# Side-chain swaps in a nanobody against a Bacillota ubiquitin-like domain-containing protein

The site on this ubiquitin-like domain-containing protein from Bacillota poses a mixed chemical problem. Nonpolar side chains from a strand and a helix lie beside backbone groups and charged residues, so a binder has to cover a greasy surface while accommodating the polar groups around it.

Target sequence: MNEKMSINIEIPGINTTHNFLVPSDMSVSKITVLVLQTLMEEYPDAQGSKNENHMLIQESTGKALVQNCGLKQLGIVNGETLLLV

Starting nanobody (VHH): DVQLVESGGGLVQAGGSLRVSCAASGRTDSLVVMGWFRQAPGKEREFVAAIVLDDGKTYYADSVKGRFTISRDSAKNTVYLQMNSLKPEDTAVYYCAASLIFRSVSGYNEKGYHYWGQGTQVTVSS

Predicted starting complex, target first:
Amino acid sequence: MNEKMSINIEIPGINTTHNFLVPSDMSVSKITVLVLQTLMEEYPDAQGSKNENHMLIQESTGKALVQNCGLKQLGIVNGETLLLV
Amino acid sequence: DVQLVESGGGLVQAGGSLRVSCAASGRTDSLVVMGWFRQAPGKEREFVAAIVLDDGKTYYADSVKGRFTISRDSAKNTVYLQMNSLKPEDTAVYYCAASLIFRSVSGYNEKGYHYWGQGTQVTVSS
Repeated sequence: MNEKMSINIEIPGINTTHNFLVPSDMSVSKITVLVLQTLMEEYPDAQGSKNENHMLIQESTGKALVQNCGLKQLGIVNGETLLLV
Repeated sequence: DVQLVESGGGLVQAGGSLRVSCAASGRTDSLVVMGWFRQAPGKEREFVAAIVLDDGKTYYADSVKGRFTISRDSAKNTVYLQMNSLKPEDTAVYYCAASLIFRSVSGYNEKGYHYWGQGTQVTVSS
């Protein structure tokens, strides 16, 4: 069973928030890549770096999410905001 | 690791109907949405319809609302586009697309789709 989760992605400095439906067991690293691919054409100036090594930070705790874990494994719940940095 | 194969395209008279299908294979249990885009000669590829695989919520381009219906099979590996009341303007190559994540406010944007089929030609004669 591959449960899906609704999360909000925020890009600091640009003050934009985007809601995504993602598989709850998809790794944080893969979510990050796919979110960037989805957003890059829309916001070409939004990426803080044109390069890699972006991460997701749980807004409520300020903690960077472990790259090889899924959101459900990390205790992320529907409607939470994750910062893309 | 996901392959999409379209079928069912062809030639049809204006006012007629046609059903195209898209079968997904490979690691399909991570797919969130499947949908259809189309590209007419000399035009940019445009969104047609999408369905969220788990809950069946559907989205349609304004140009096809009321005429086209997207659906999925019970195994959620195949989606269908039933095209009724076809017009010559519907002539295009129809592409199946699938996404591993979905952003509903921009589901019309092809950049939100991660796998694509080869396309099937639909030609509507007047």

All structures and binding effects are computed rather than measured, with each swap judged by a model's score for the interface. Numbering is sequential along each chain and follows no antibody scheme.

In the starting model, the binder's CDR3 lies across the strand and helix, while CDR1 and CDR2 meet the target near its N-terminus. Each trial is compared with the parent sequence, meaning the best design up to that point.

## Trial 1: F102V

Swapping Phe102 in CDR3 for valine is predicted to impair binding. The phenylalanine's backbone forms a hydrogen bond with that of target Leu21, whereas the valine variant cannot be placed reliably on the target. Valine offers the same backbone groups, so the side chain may matter through the shape it gives the loop. Phe102 stays.

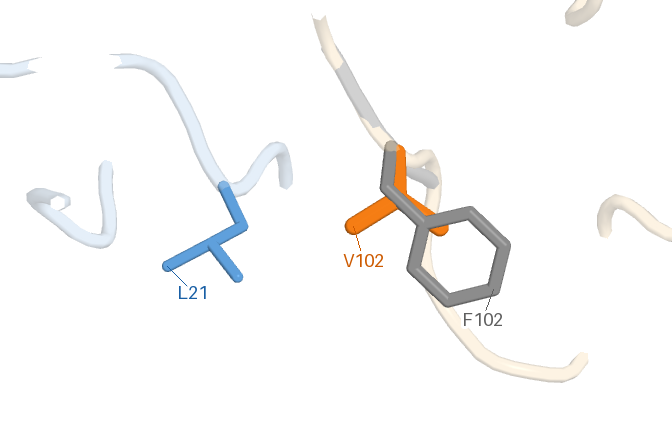
The F102V swap beside target Leu21, with the old side chain in gray, the new one in orange and the target in blue. In every panel, a dashed line is a polar contact in that particular model; only those that persist from model to model count as bonds in the text.

## Trial 2: I101W

With tryptophan replacing Ile101 in CDR3, the modelled interface deteriorates. Isoleucine nestles between strand and helix against target Phe20, Val22, Met26, Leu34 and Val35, but no dependable arrangement emerges for the variant. The indole ring is probably too bulky for this nonpolar pocket, and the swap is dropped.

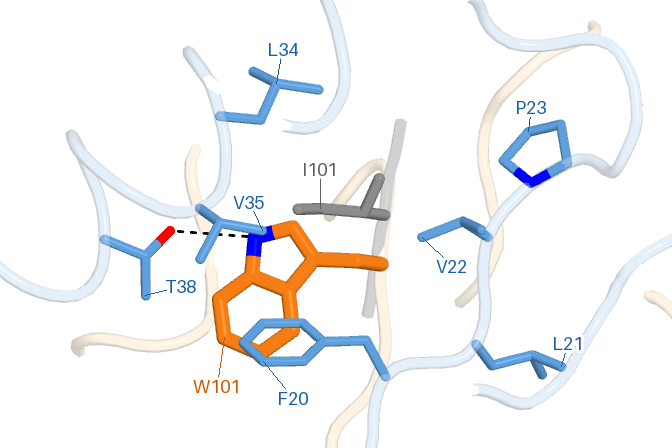
I101W among target residues including Phe20, Val22, Leu34 and Val35.

## Trial 3: S106N

Asparagine in place of CDR3 Ser106 leaves the score about level. Serine only grazes target Glu42, while the longer amide reaches it with a hydrogen bond. That bond may do little more than replace bonds to water, and the parent sequence keeps serine.

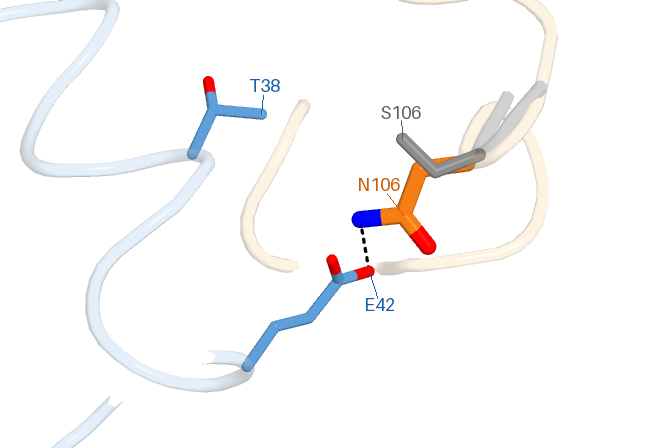
S106N shown with target Thr38 and Glu42.

## Trial 4: V105S

The modelled interface improves when Val105 in CDR3 becomes serine. Neither residue makes a persistent contact with the target, so the contacts do not explain the gain. A small polar side chain may suit the loop's conformation or its exposure to water. Ser105 enters the parent sequence.

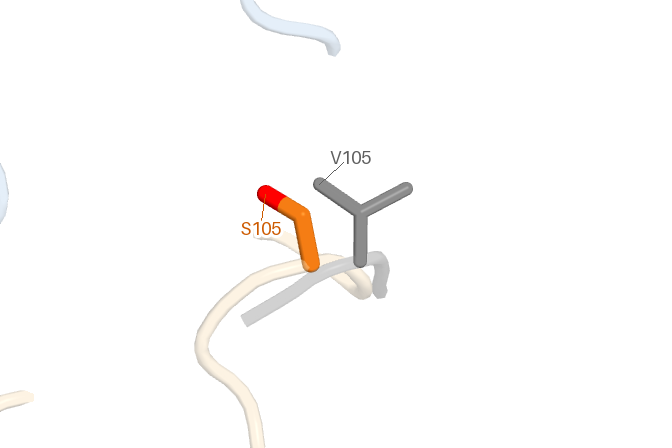
V105S, with no target residue close enough to be drawn.

## Trial 5: I101T

Threonine at binder position 101 is far inferior to isoleucine by the score. It still touches target Val22 and Leu34 but gives up Phe20, Met26 and Val35, and a new contact between binder Leu100 and target Met26 does not compensate. The likely cost is a hydroxyl group placed in nonpolar surroundings, together with looser packing. Ile101 is retained.

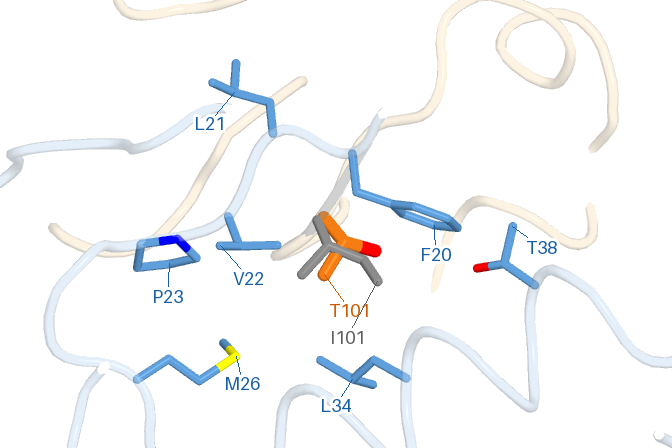
I101T among target residues including Phe20, Val22, Met26 and Leu34.

## Trial 6: I101V

Shortening binder Ile101 to valine makes little difference to predicted binding. Valine rests against target Phe20, Val22 and Leu34, although it no longer reaches Met26 or Val35. Since valine and threonine have nearly the same shape, their different outcomes suggest that polarity costs more here than a small loss of volume. The parent sequence is unchanged.

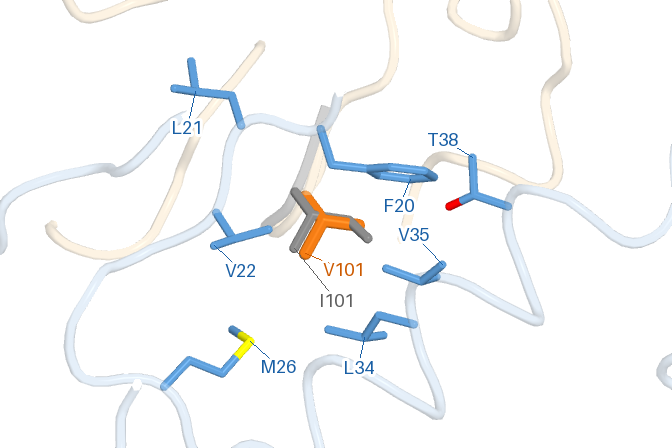
I101V with target Phe20, Val22, Met26, Leu34 and Val35 in view.

## Trial 7: I101Q

Exchanging binder Ile101 for glutamine is predicted to impair binding severely. Where isoleucine fills the pocket between target Phe20 and Leu34, the variant has no trustworthy docking geometry. Burying an amide without hydrogen-bond partners is a plausible cause, consistent with the threonine result. Isoleucine remains.

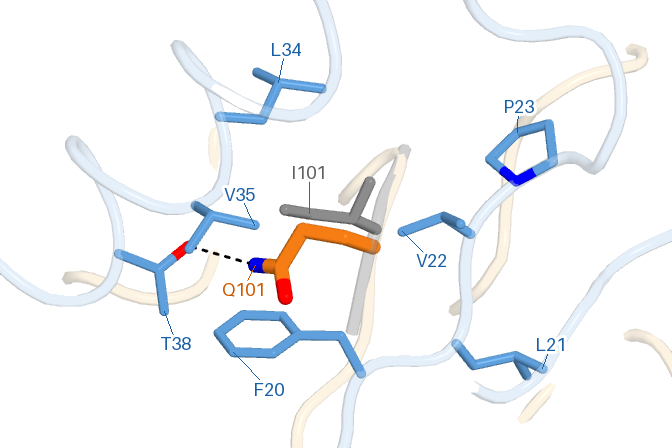
I101Q near target Phe20, Val22, Leu34, Val35 and Thr38.

## Trial 8: N109G

The score is essentially unchanged when CDR3 Asn109 becomes glycine. Both residues only brush target Glu41, and elsewhere a backbone-to-backbone hydrogen bond appears between binder Ser104 and target Asn19. The asparagine side chain seems dispensable, but the added bond brings no net benefit and the swap is not carried forward.

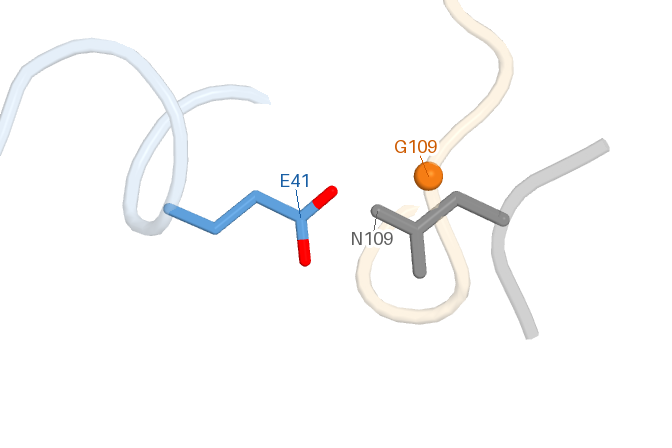
N109G beside target Glu41.

## Trial 9: F102L

Leucine in place of binder Phe102 is inferior by the score. The main-chain hydrogen bond with target Leu21 survives, and binder Ser104 gains hydrogen bonds to target Asn19, including one between backbones. Contact with target Met26 passes from binder Ile101 to Leu100. These changes do not readily explain the decline, though the valine and leucine results together suggest that the aromatic ring supports the loop. Phe102 is kept.

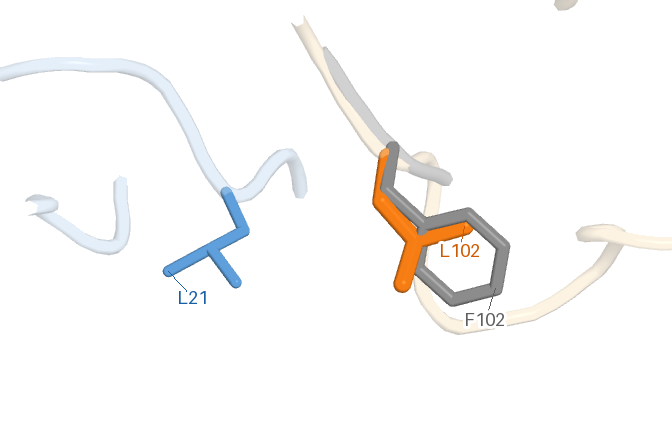
F102L beside target Leu21.

## Trial 10: S30D

Replacing Ser30 in CDR1 with aspartate is predicted to improve binding. In the parent sequence, serine makes only glancing contact with target Asn2, Lys4 and Pro23. Aspartate hydrogen-bonds to Asn2 and lies against Pro23.

The backbones of binder Asp29 and target Asn2 also become hydrogen-bonded, and binder Leu53 and Lys76 settle against target Met1, while binder Ile101 loses contact with target Met26. The carboxylate, a good acceptor with more reach than a hydroxyl, may help secure the target's N-terminal segment. Asp30 joins Ser105 in the parent sequence.

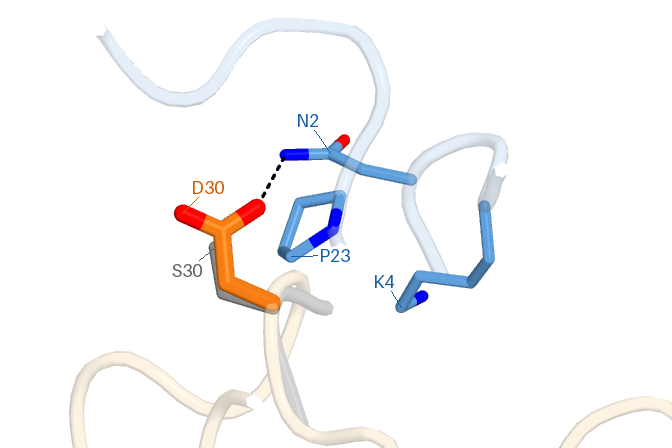
S30D shown with target Asn2, Lys4 and Pro23.

## Trial 11: R103Q

When CDR3 Arg103 becomes glutamine, the modelled interface deteriorates. Arginine hydrogen-bonds to target His18, lies along His18, Phe20 and Leu39, and forms a salt bridge with Glu42. Glutamine preserves only the His18 hydrogen bond and the Phe20 contact. It appears to surrender charge pairing and packing without gaining anything in return, and the swap is discarded.

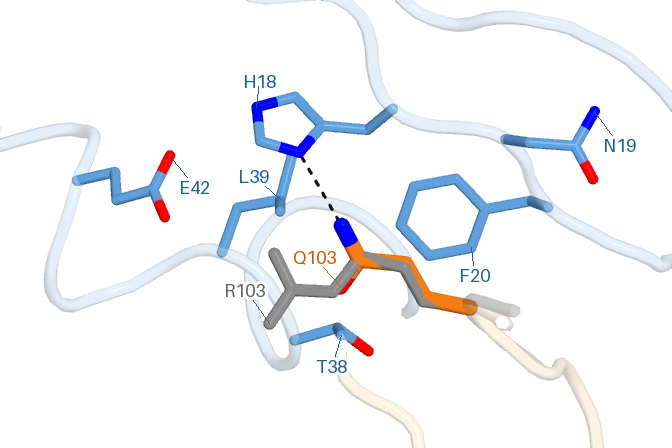
R103Q among target residues including His18, Phe20, Leu39 and Glu42.

## Trial 12: K111R

Arginine in place of CDR3 Lys111 is about equivalent by the score. Each side chain leans on target Glu41 and forms a salt bridge with it, so either positive group seems adequate beside this acidic part of the helix. The parent sequence keeps lysine.

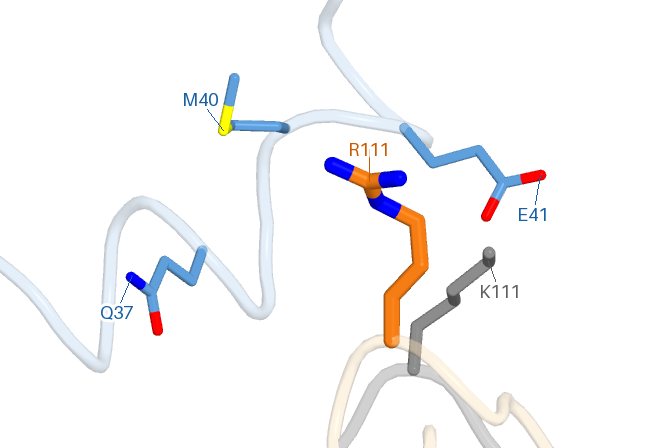
K111R shown with target Gln37, Met40 and Glu41.

## Trial 13: H114W

The swap of CDR3 His114 for tryptophan is predicted to impair binding. Histidine touches target Leu34, while tryptophan spreads over Val33, Leu34 and Gln37 and hydrogen-bonds to Gln37. The broader contact does not account for the outcome, although fitting the larger ring may strain the loop. His114 stays.

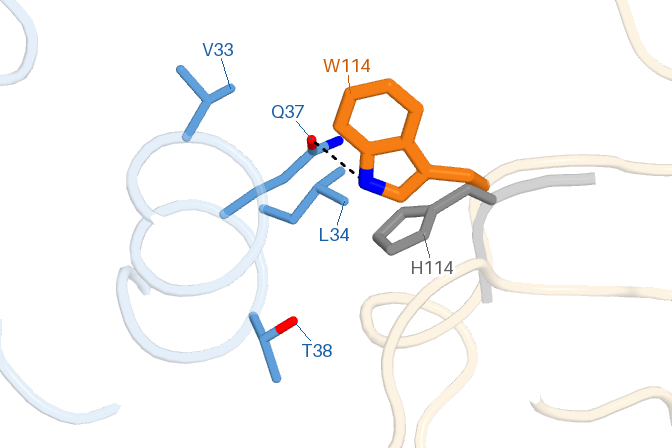
H114W beside target Val33, Leu34, Gln37 and Thr38.

## Trial 14: L100D

Predicted binding holds roughly steady with aspartate replacing CDR3 Leu100. Leucine sits against target Met26 and Leu34. Aspartate keeps Met26, loses Leu34 and forms a salt bridge with target Lys30, while binder Val32 loses contact with target Pro23. The charge pair may offset the lost packing at this edge of the nonpolar patch. Leucine is retained.

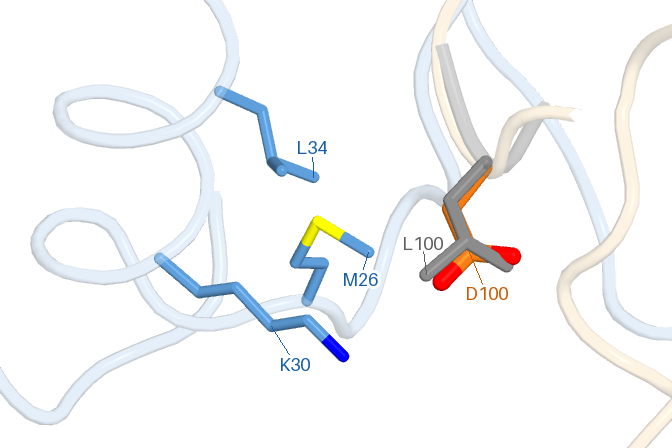
L100D shown with target Met26, Lys30 and Leu34.

## Trial 15: F102V

With valine replacing binder Phe102 in a parent sequence that now carries Asp30 and Ser105, the modelled interface deteriorates sharply. Phenylalanine maintains its backbone bond with target Leu21, but the variant again lacks a credible bound structure. The gains elsewhere apparently cannot stand in for the aromatic residue, which remains.

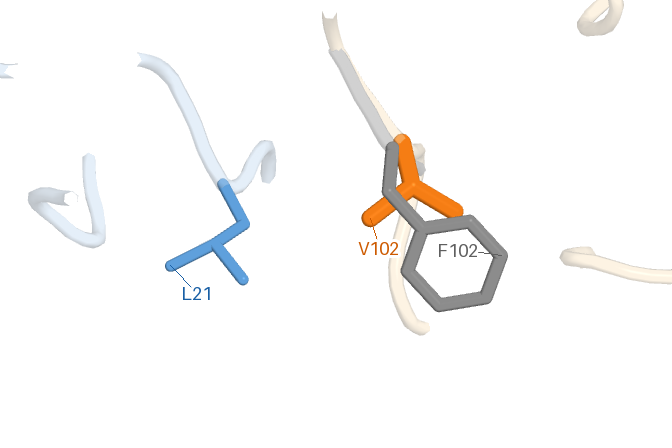
F102V next to target Leu21.

## Trial 16: R103S

Serine at binder position 103 is superior to arginine by the score. Arginine's contacts with target His18 and Leu39 disappear, as does its salt bridge with Glu42. Serine still touches target Phe20 and hydrogen-bonds to the backbone of Asn19, while binder Ser105 now supplies a hydrogen bond to target His18.

The small side chain may let the loop fit more closely along the strand, creating replacement bonds that the glutamine variant lacks. Ser103 is carried forward.

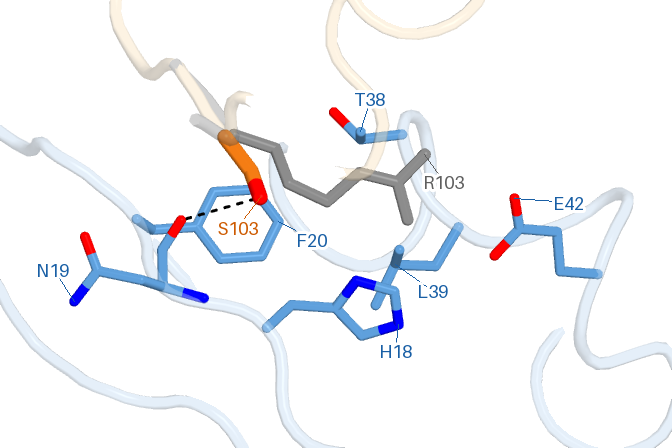
R103S among target residues including His18, Asn19, Phe20 and Glu42.

## The design with S30D, R103S and V105S

The best design overall combines S30D, R103S and V105S. It is far superior to the starting nanobody by the score, and its interface is predicted with confidence.

Final sequence: DVQLVESGGGLVQAGGSLRVSCAASGRTDDLVVMGWFRQAPGKEREFVAAIVLDDGKTYYADSVKGRFTISRDSAKNTVYLQMNSLKPEDTAVYYCAASLIFSSSSGYNEKGYHYWGQGTQVTVSS

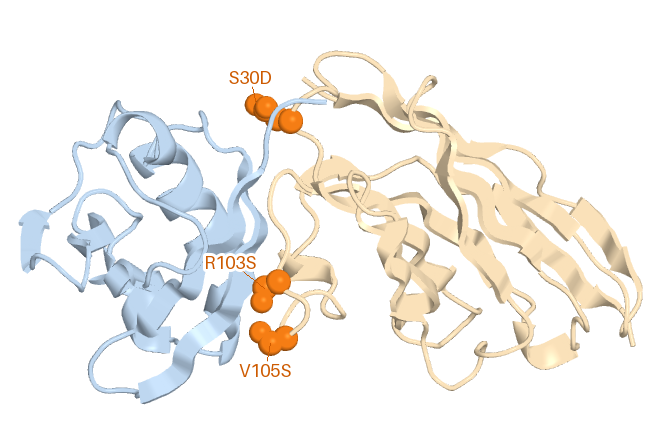
The whole final complex, with the target in pale blue, the binder in pale orange and the side chains that differ from the start as orange spheres.

## What this target wants from a binder

The predictions favor a medium-sized aliphatic side chain at binder position 101, seated among target Phe20, Val22, Leu34 and Val35. Isoleucine or valine serves, whereas polar residues and bulky tryptophan are best avoided. At position 102, whose backbone pairs with target Leu21, phenylalanine is preferred to leucine or valine.

Along the same strand, the models favor serines at binder positions 103 and 105, hydrogen-bonded to the target's Asn19 backbone and to His18, respectively. Glutamine at 103 is disfavored. Near the target's N-terminus, aspartate is preferred at binder position 30 despite the nearby like charge of target Asp25. Binder Asp29, Val32, Leu53 and Asp54 also engage this region, the last through a salt bridge with target Lys4, but their preferences are untested.

The margins appear more tolerant, accepting leucine or aspartate at binder position 100, serine or asparagine at 106, asparagine or glycine at 109, and lysine or arginine at 111. Position 114, however, fares better with histidine than with tryptophan. Added contacts alone do not ensure stronger predicted binding, and the models favor a well-fitted nonpolar anchor flanked by short hydrogen-bonding side chains.